A nanobody against 5-hydroxyisourate hydrolase

5-Hydroxyisourate hydrolase is an enzyme of uric acid breakdown. The site on it spans strand, loop and helix, and mixes glutamates with small side chains and aromatic rings. The binder is a 113-residue nanobody, numbered sequentially along its chain rather than by an antibody scheme.

Target sequence: MNTLSSHVLDTTAGAPASGIAITLTSPNGKRYEGETDEDGRCKTWGVERLAAGTYSLRFHCEEYLLFHHGKSFYPFVDIHFILEEDGGHYHVPLLISPFGFSSYRGS

Starting nanobody: DVQLVESGGGLVQPGGSLRLSCAASESISSFNRIAWYRQGPGEQRELVAVIYKSGKTHYADSVKGRFTISRDNAKNMVYLLMSNLRPEDTAVYYCNRNRFGPWGQGTQVTVSS

Here is the predicted structure of the unmutated complex.
């Protein structure tokens, strides 16, 4: 069984990015919704466990970037990743700014 | 889905005050954030004020110092106290957790002499 978490950091502010809606899309196209908390973290998707396959997270960051920084190059950011059979816990964070982002697999 | 119902709008003179209310259909104590948005004539809906679960607040530059967002978790209510109103504040005001809806009917605020 696999579990998934994310964390959004605002690299322009040097702080967590709270209130960002995130859409998790499963391999069969089913979508689940999460949101970053006050610490910028999202651990709950409305689904208990995740099968192996290709997933994506869509970070709906435009509103956040416009509200906090007055500009955004991105309407959203999509990150695609692969979950293995019995891979355990996956952490897929996003570092964002108005004109740049990075993502990686965390521990 | 949570149902959020706005009320308290009306006609007010420039410099006046209004308090908007947002009533939730379920407990708001677990909501990460709740926000007020507004949509003026011919404009896109814009974020005006945000209150987080901790009570921390953030405001659009155009309303800083004039508007105050607050929440009352015991009553499942969120408020927007608007002071020193200007004609530019004329809009339909909405409360929501984020910009994706669902949206309520909103409450009209008109600032006119």
């Amino acid at each position: 069984m696999n579990t998934l978490s994310s964390h959004v950091l605002d690299t322009t502010a040097g702080a967590p990015a709270s209130g960002i809606a995130i859409t998790l899309t499963s391999p069969n196209g089913k979508r689940y919704e999460g949101e970053t908390d006050e610490d910028g973290r999202c651990k709950t998707w409305g689904v208990e466990r995740l099968a192996a396959g290709t997933y994506s997270l869509r970070f709906h960051c435009e509103e956040y970037l416009l509200f906090h920084h007055g500009k955004s190059f991105y309407p959203f950011v999509d990150i695609h990743f692969i979950l293995e059979e019995d891979g355990g816990h996956y952490h897929v964070p996003l570092l964002i700014s108005p004109f740049g982002f990075s993502s990686y697999r965390g521990s | 889905d949570v149902q959020l119902v706005e009320s308290g709008g009306g006609l007010v003179q420039p410099g006046g005050s209004l308090r908007l209310s947002c009533a939730a259909s379920e407990s708001i104590s677990s909501f990460n954030r709740i926000a007020w948005y507004r949509q003026g004539p011919g404009e896109q809906r814009e974020l005006v004020a945000v209150i987080y679960k901790s009570g921390k607040t953030h405001y659009a530059d155009s309303v800083k110092g004039r508007f105050t967002i607050s929440r009352d978790n015991a009553k499942n209510m969120v408020y927007l106290l608007m002071s020193n109103l200007r004609p530019e504040d004329t809009a339909v005001y909405y409360c929501n957790r984020n910009r994706f809806g669902p949206w309520g009917q909103g409450t009209q605020v008109t600032v006119s002499s």

All structures and changes in binding described here are a computer model's predictions, not measurements.

At the start, the nanobody's CDR1 places N32 against the target's E35, T36 and D37, and R33 against target G19 and E63. In CDR2, Y52 and S54 meet target E38, while V50 and H58 lie against target F67. Framework residues Y37 and L47 and CDR3's R99 gather around target E63, and F100 covers target A21 and H60. Each step makes swaps in the template, meaning the best design so far, and is compared with it.

The first step, Y52V with Y59R in CDR2, ranks far lower. The nanobody's Y52 rests against target S18 and E38, and its Y59 only grazes target F67. The variant cannot be placed reliably on the target, so its new contacts are unknown. Valine may be too short to replace the ring at 52.

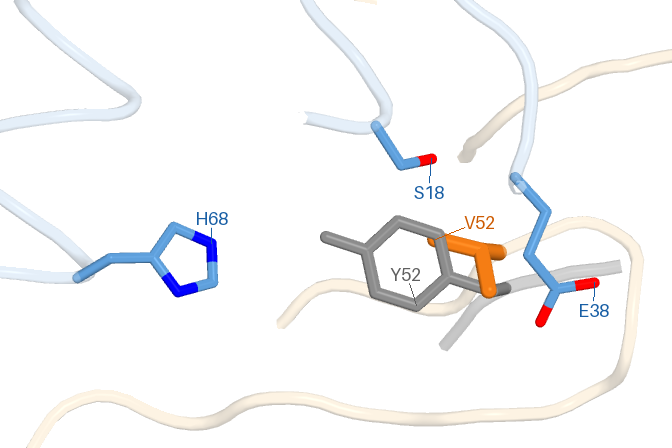
Y52V near target S18, E38 and H68, with the old side chain gray, the new one orange and target residues blue. Throughout, dashed lines are the polar contacts of just the one model drawn; the text follows the consensus of the predictions, so the two can differ.

K56R with H58E, also in CDR2, is expected to help. Lysine hardly reaches the target's E38, whereas arginine forms a salt bridge with it, plausibly because its broad guanidinium group meets the carboxylate more easily. Glutamate at 58 keeps the histidine's contact with target F67 but gives up target H68. Both swaps enter the template.

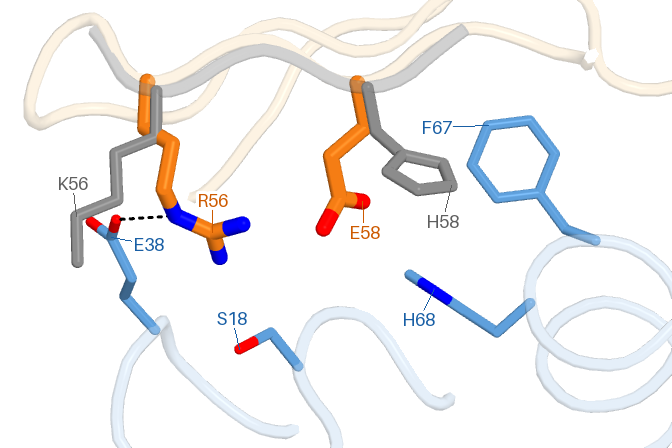
H58E and K56R with target S18, E38, F67 and H68.

The next step combines R33Y, E58Y and Y59I, and is expected to hurt badly. In the template, R33 forms salt bridges with the target's E35 and E63, which a neutral tyrosine cannot do. That is a likely cost, but no dependable complex emerges, and the two swaps beside target F67 may contribute.

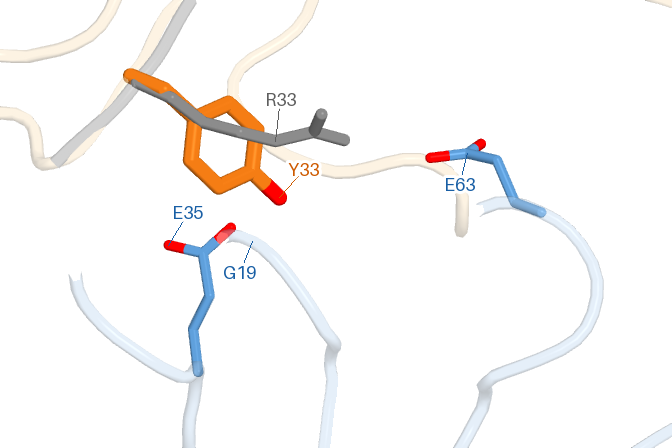
R33Y overlaid on the earlier pose, with target G19, E35 and E63.

With S54E, R56D and R99K, the design ranks much lower. The nanobody's S54 and R56 both bond to target E38, and making them acidic would crowd negative charges together. Lysine keeps the positive charge at 99, beside target E63, but the model settles on no pose from which to judge it.

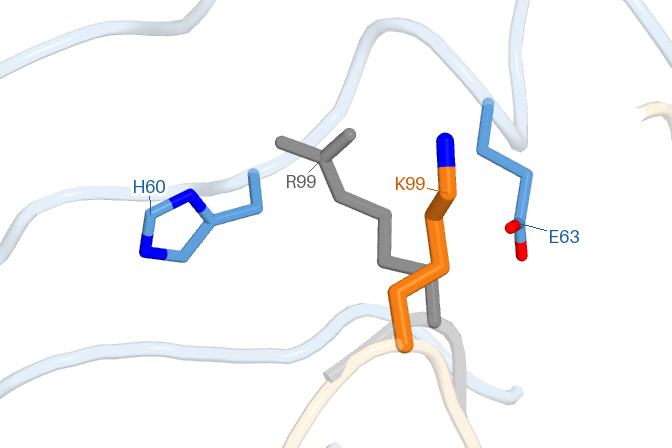
R99K overlaid on the earlier pose, with target H60 and E63.

R33Q, Y52R and E58D together rank far below the template. They remove the charge that pairs with target E35 and E63, replace the ring against target S18 and E38, and shorten the side chain on target F67. With no trustworthy pose, these effects cannot be separated.

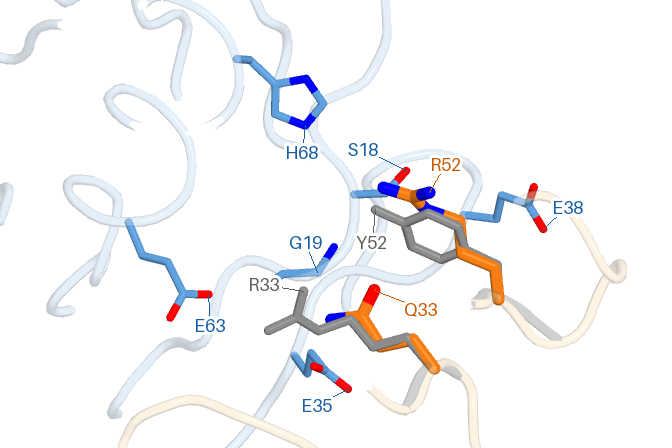
Y52R and R33Q overlaid on the earlier pose, with target S18, G19, E35, E38 and E63.

R56K, N98R and F100H are expected to hurt. Returning to lysine at 56 breaks the salt bridge with target E38. In CDR3, histidine at 100 still touches target H60 but leaves target A21, a small nonpolar side chain that probably prefers a greasier partner. Neither residue at 98 makes a lasting contact.

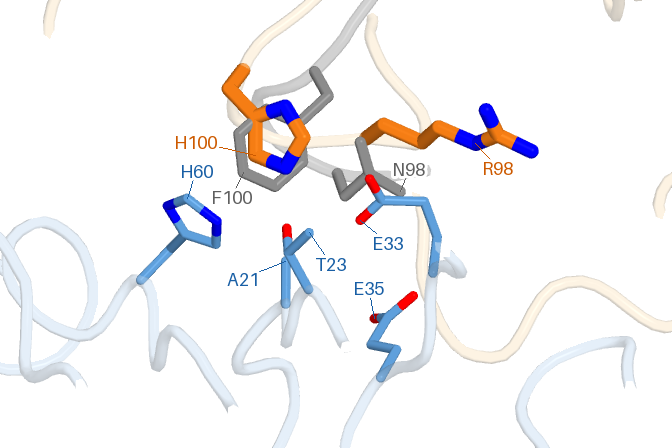
F100H and N98R with target A21, T23, E33, E35 and H60.

A step making R33K, Y52W and F100L ranks higher. Lysine keeps the salt bridge to target E35 and lies against target G19, while the nanobody's R99 takes over the bridge to target E63. The larger tryptophan adds G19 to the tyrosine's contacts, which makes sense because glycine leaves the backbone open to a flat ring. Leucine holds target A21 and H60 as phenylalanine does. Elsewhere, the nanobody's N32 gains a hydrogen bond to target E35 and its V50 leaves target F67. No swap can be credited alone, and all three are carried forward.

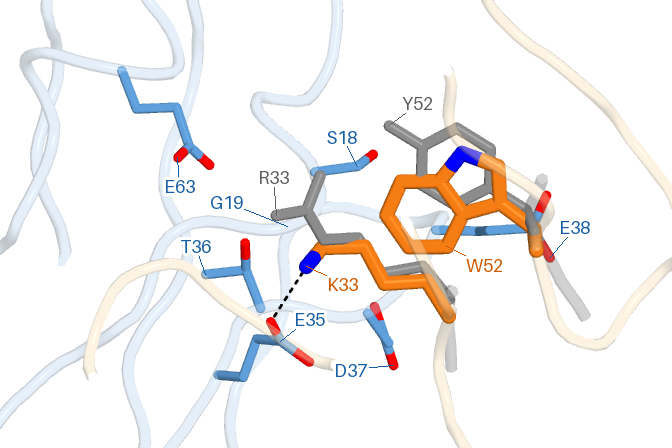
Y52W and R33K with target S18, G19, E35, E38 and E63.

S29A in CDR1, with R99I and G101A in CDR3, is expected to help. Position 99 trades its salt bridge with target E63 for nonpolar contact with target H60. Its neighbours join in, with N98 reaching target A21 and L100 adding target E33. Neither 29 nor 101 touches the target steadily, before or after. The gain may come from a better seated CDR3, and this design becomes the template.

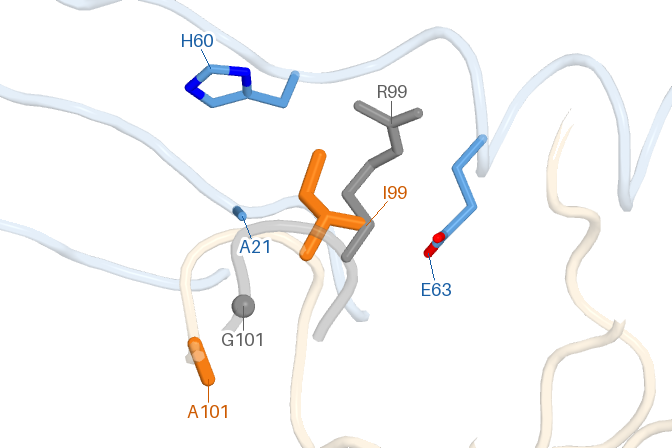
R99I and G101A with target A21, H60 and E63.

K33V, S54L and E58D drop the design far down the ranking, with no credible pose. Valine cannot replace the lysine's salt bridge to target E35, and leucine cannot replace the serine's hydrogen bond to target E38. Both acids would probably be left facing nonpolar groups, while the side chain on target F67 shortens.

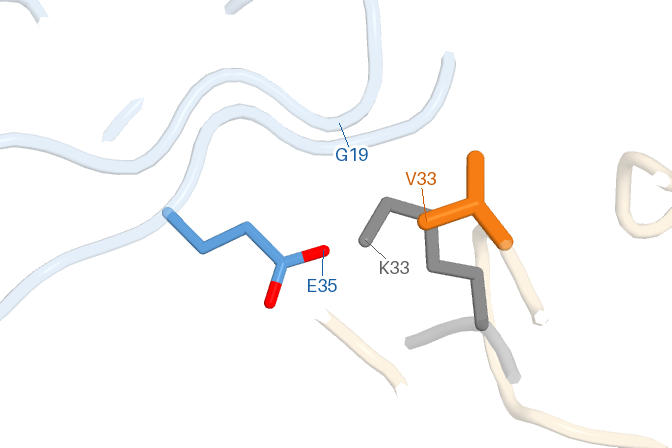
K33V with target G19 and E35.

The pair S54D and I99Y is expected to hurt considerably. Aspartate puts a negative charge beside target E38, where serine offers a hydrogen bond, and the nanobody's W52 loses that glutamate too. Tyrosine at 99 keeps target H60 and adds target E63, but N98 and L100 lose the contacts gained in the current template. Repulsion and excess bulk may both play a part.

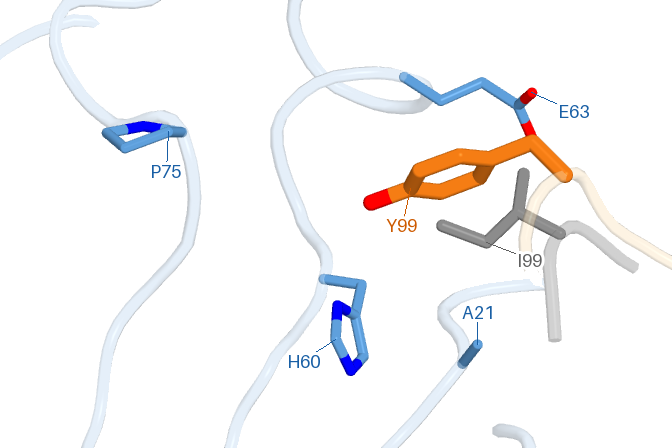
I99Y with target A21, H60, E63 and P75.

S54N, E58I and Y59I rank much lower. The swapped positions keep their partners: asparagine still hydrogen-bonds to target E38, 58 still lies on target F67, and 59 still only brushes it. The visible loss is the salt bridge from the unchanged R56 to target E38, which suggests that this bond depends on its neighbours in CDR2.

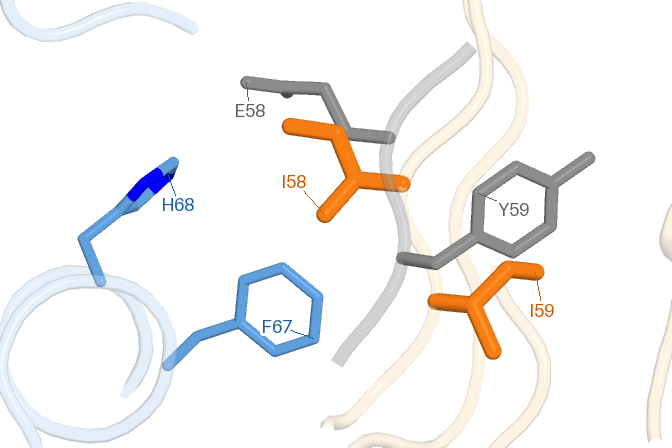
E58I and Y59I with target F67 and H68.

Combining K33Q with L100G is expected to hurt severely, and the model finds no convincing placement. Glutamine lacks the charge to pair with target E35, and glycine removes the whole side chain that covers target A21, E33 and H60.

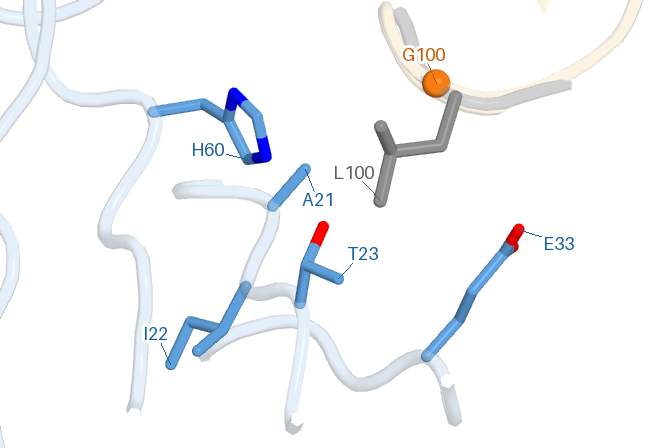
L100G overlaid on the earlier pose, with target A21, I22, T23, E33 and H60.

K33N, I99N and L100A rank far lower, also without a reliable complex. Again the charge facing target E35 goes, this time along with much of the nonpolar surface that CDR3 lays over target A21 and H60.

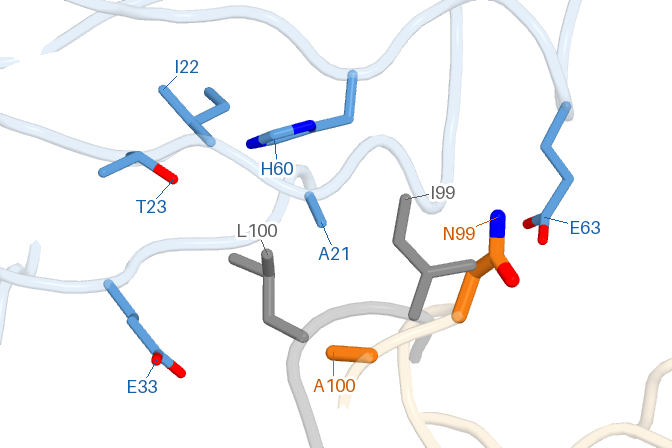
L100A and I99N overlaid on the earlier pose, with target A21, E33, H60 and E63.

The step with R97D and L100F falls well down the ranking and leaves the pose undetermined. Phenylalanine at 100 is tolerated in earlier templates, so suspicion falls on 97. Although that arginine only skims target E35, reversing its charge could repel the acidic surface or disturb CDR3. The ring might also fit less well in the altered loop.

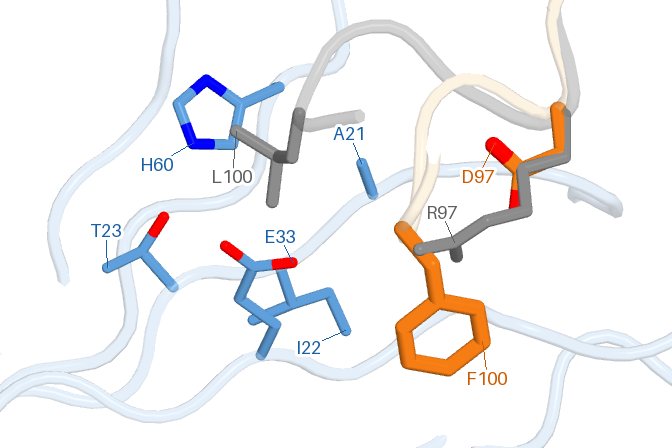
L100F and R97D overlaid on the earlier pose, with target A21, T23, E33 and H60.

R56G with N98Y is expected to hurt a great deal. Tyrosine at 98 keeps target A21, adds target E35 and hydrogen-bonds to target E33. Glycine at 56, however, gives up the salt bridge with target E38 and may loosen CDR2. The added contacts do not appear to compensate, though the tyrosine is never tested alone.

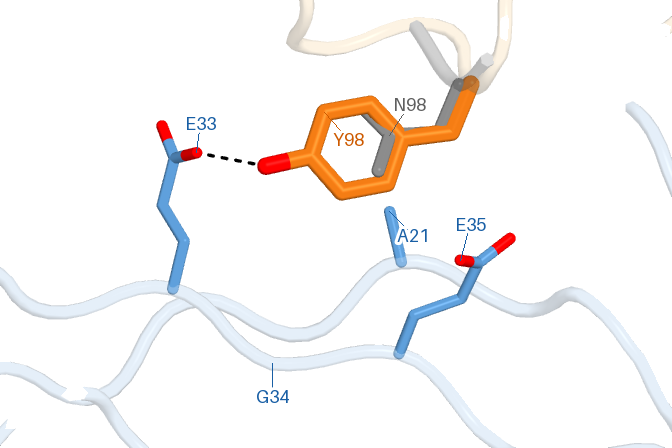
N98Y with target A21, E33, G34 and E35.

E58G and Y59R rank lower. Without a side chain, position 58 all but loses target F67, and arginine at 59 stays as marginal to that ring as tyrosine is. The lost packing is a plausible cause.

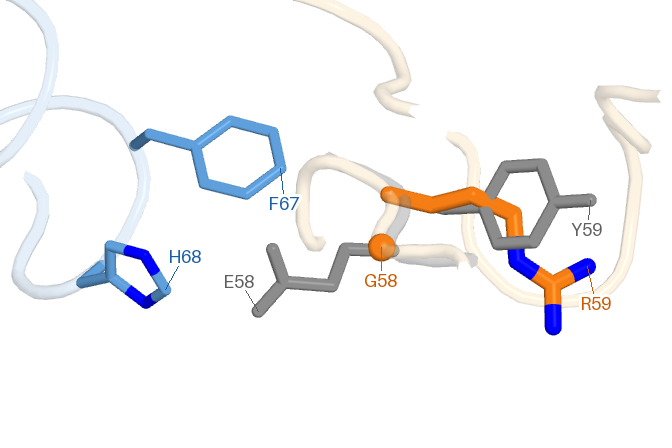
E58G and Y59R with target F67 and H68.

W52F, E58D and A101G are expected to hurt. The smaller ring at 52 keeps target S18 and E38 but loses G19, aspartate stays on target F67, and 101 still has no steady contact. The nanobody's R56 also loses its salt bridge to target E38. These losses seem to outweigh the packing that K33, V50 and I99 gain on target E35, F67 and E63, respectively.

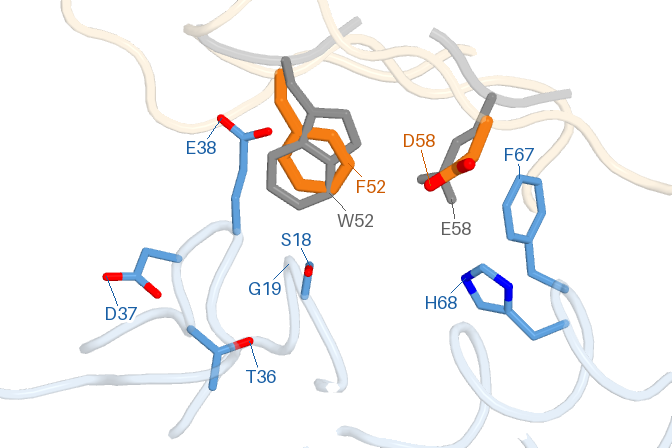
W52F and E58D with target S18, G19, E38, F67 and H68.

With R56K, R97G and L100E, the design ranks far lower. Lysine again falls short of target E38, and glycine at 97 loses a faint contact with target E35. Glutamate at 100 leaves target A21 and H60 and sits against the like charge of target E33. The nanobody's N98 and I99 lose their contacts as well, suggesting that CDR3 is pushed away, while K33 exchanges packing on target G19 for a hydrogen bond to its backbone.

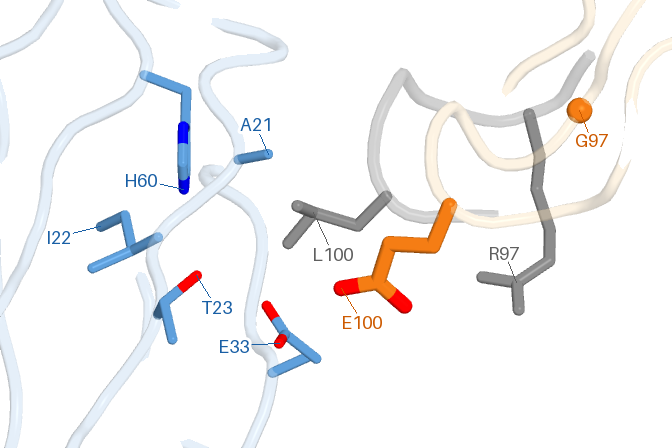
L100E and R97G with target A21, I22, T23, E33 and H60.

N32Q, S54D and L100K are expected to hurt greatly. The longer glutamine touches target D37 but loses the asparagine's hydrogen bonds to target E35 and the T36 backbone. Aspartate at 54 scarcely meets target E38, and W52 and R56 both let go of it, although V50 regains target F67. Lysine at 100 keeps target A21 and H60, yet makes no salt bridge with target E33 and loses that contact.

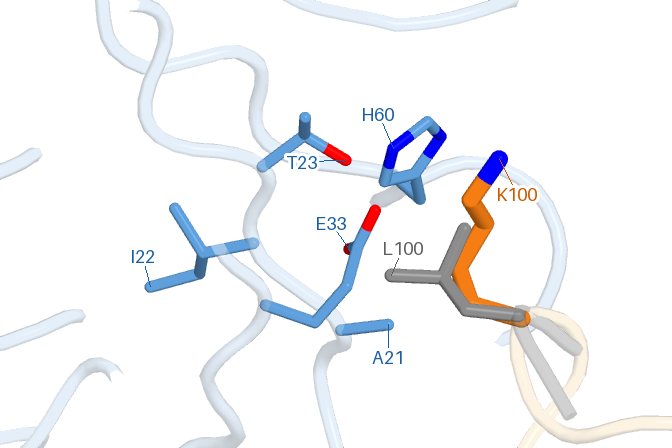
L100K with target A21, I22, T23, E33 and H60.

The best design overall is the template from the eighth step, carrying S29A, R33K, Y52W, K56R, H58E, R99I, F100L and G101A. It ranks far above the start, and its interface is predicted with confidence.

Final nanobody: DVQLVESGGGLVQPGGSLRLSCAASESIASFNKIAWYRQGPGEQRELVAVIWKSGRTEYADSVKGRFTISRDNAKNMVYLLMSNLRPEDTAVYYCNRNILAPWGQGTQVTVSS

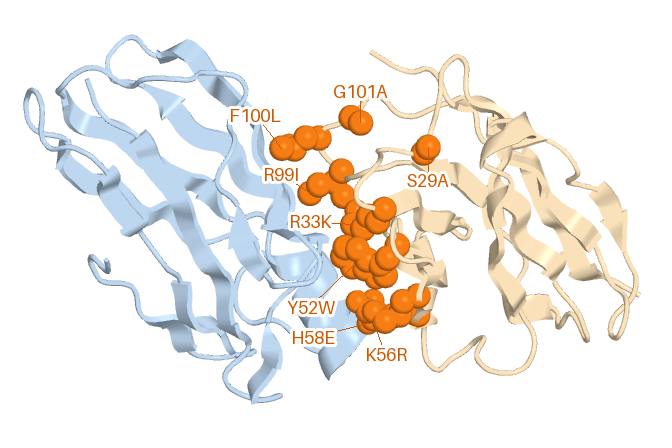
The final complex, with the target pale blue, the nanobody pale orange and side chains that differ from the start as orange spheres.

The predictions favor a binder that pairs with this target's glutamates and covers the surface between them, though every swap is tested in company. Target E38 is best met by a large aromatic at 52, a small hydrogen-bonding serine at 54 and arginine at 56. Target E35 is best met by asparagine at 32 and a positive charge at 33. Over target A21 and H60, the model prefers medium-sized nonpolar side chains, isoleucine at 99 and leucine at 100. Framework Y37 and L47 meet target E63, while L47, E58 and the nanobody's A60 cover target F67.

The predictions argue against acids at 54, 56, 97 or 100, a neutral residue at 33, and very small side chains at 52, 58 or 100. They also disfavor nearby swaps that cost R56 its salt bridge, even when the swapped residues keep their own contacts.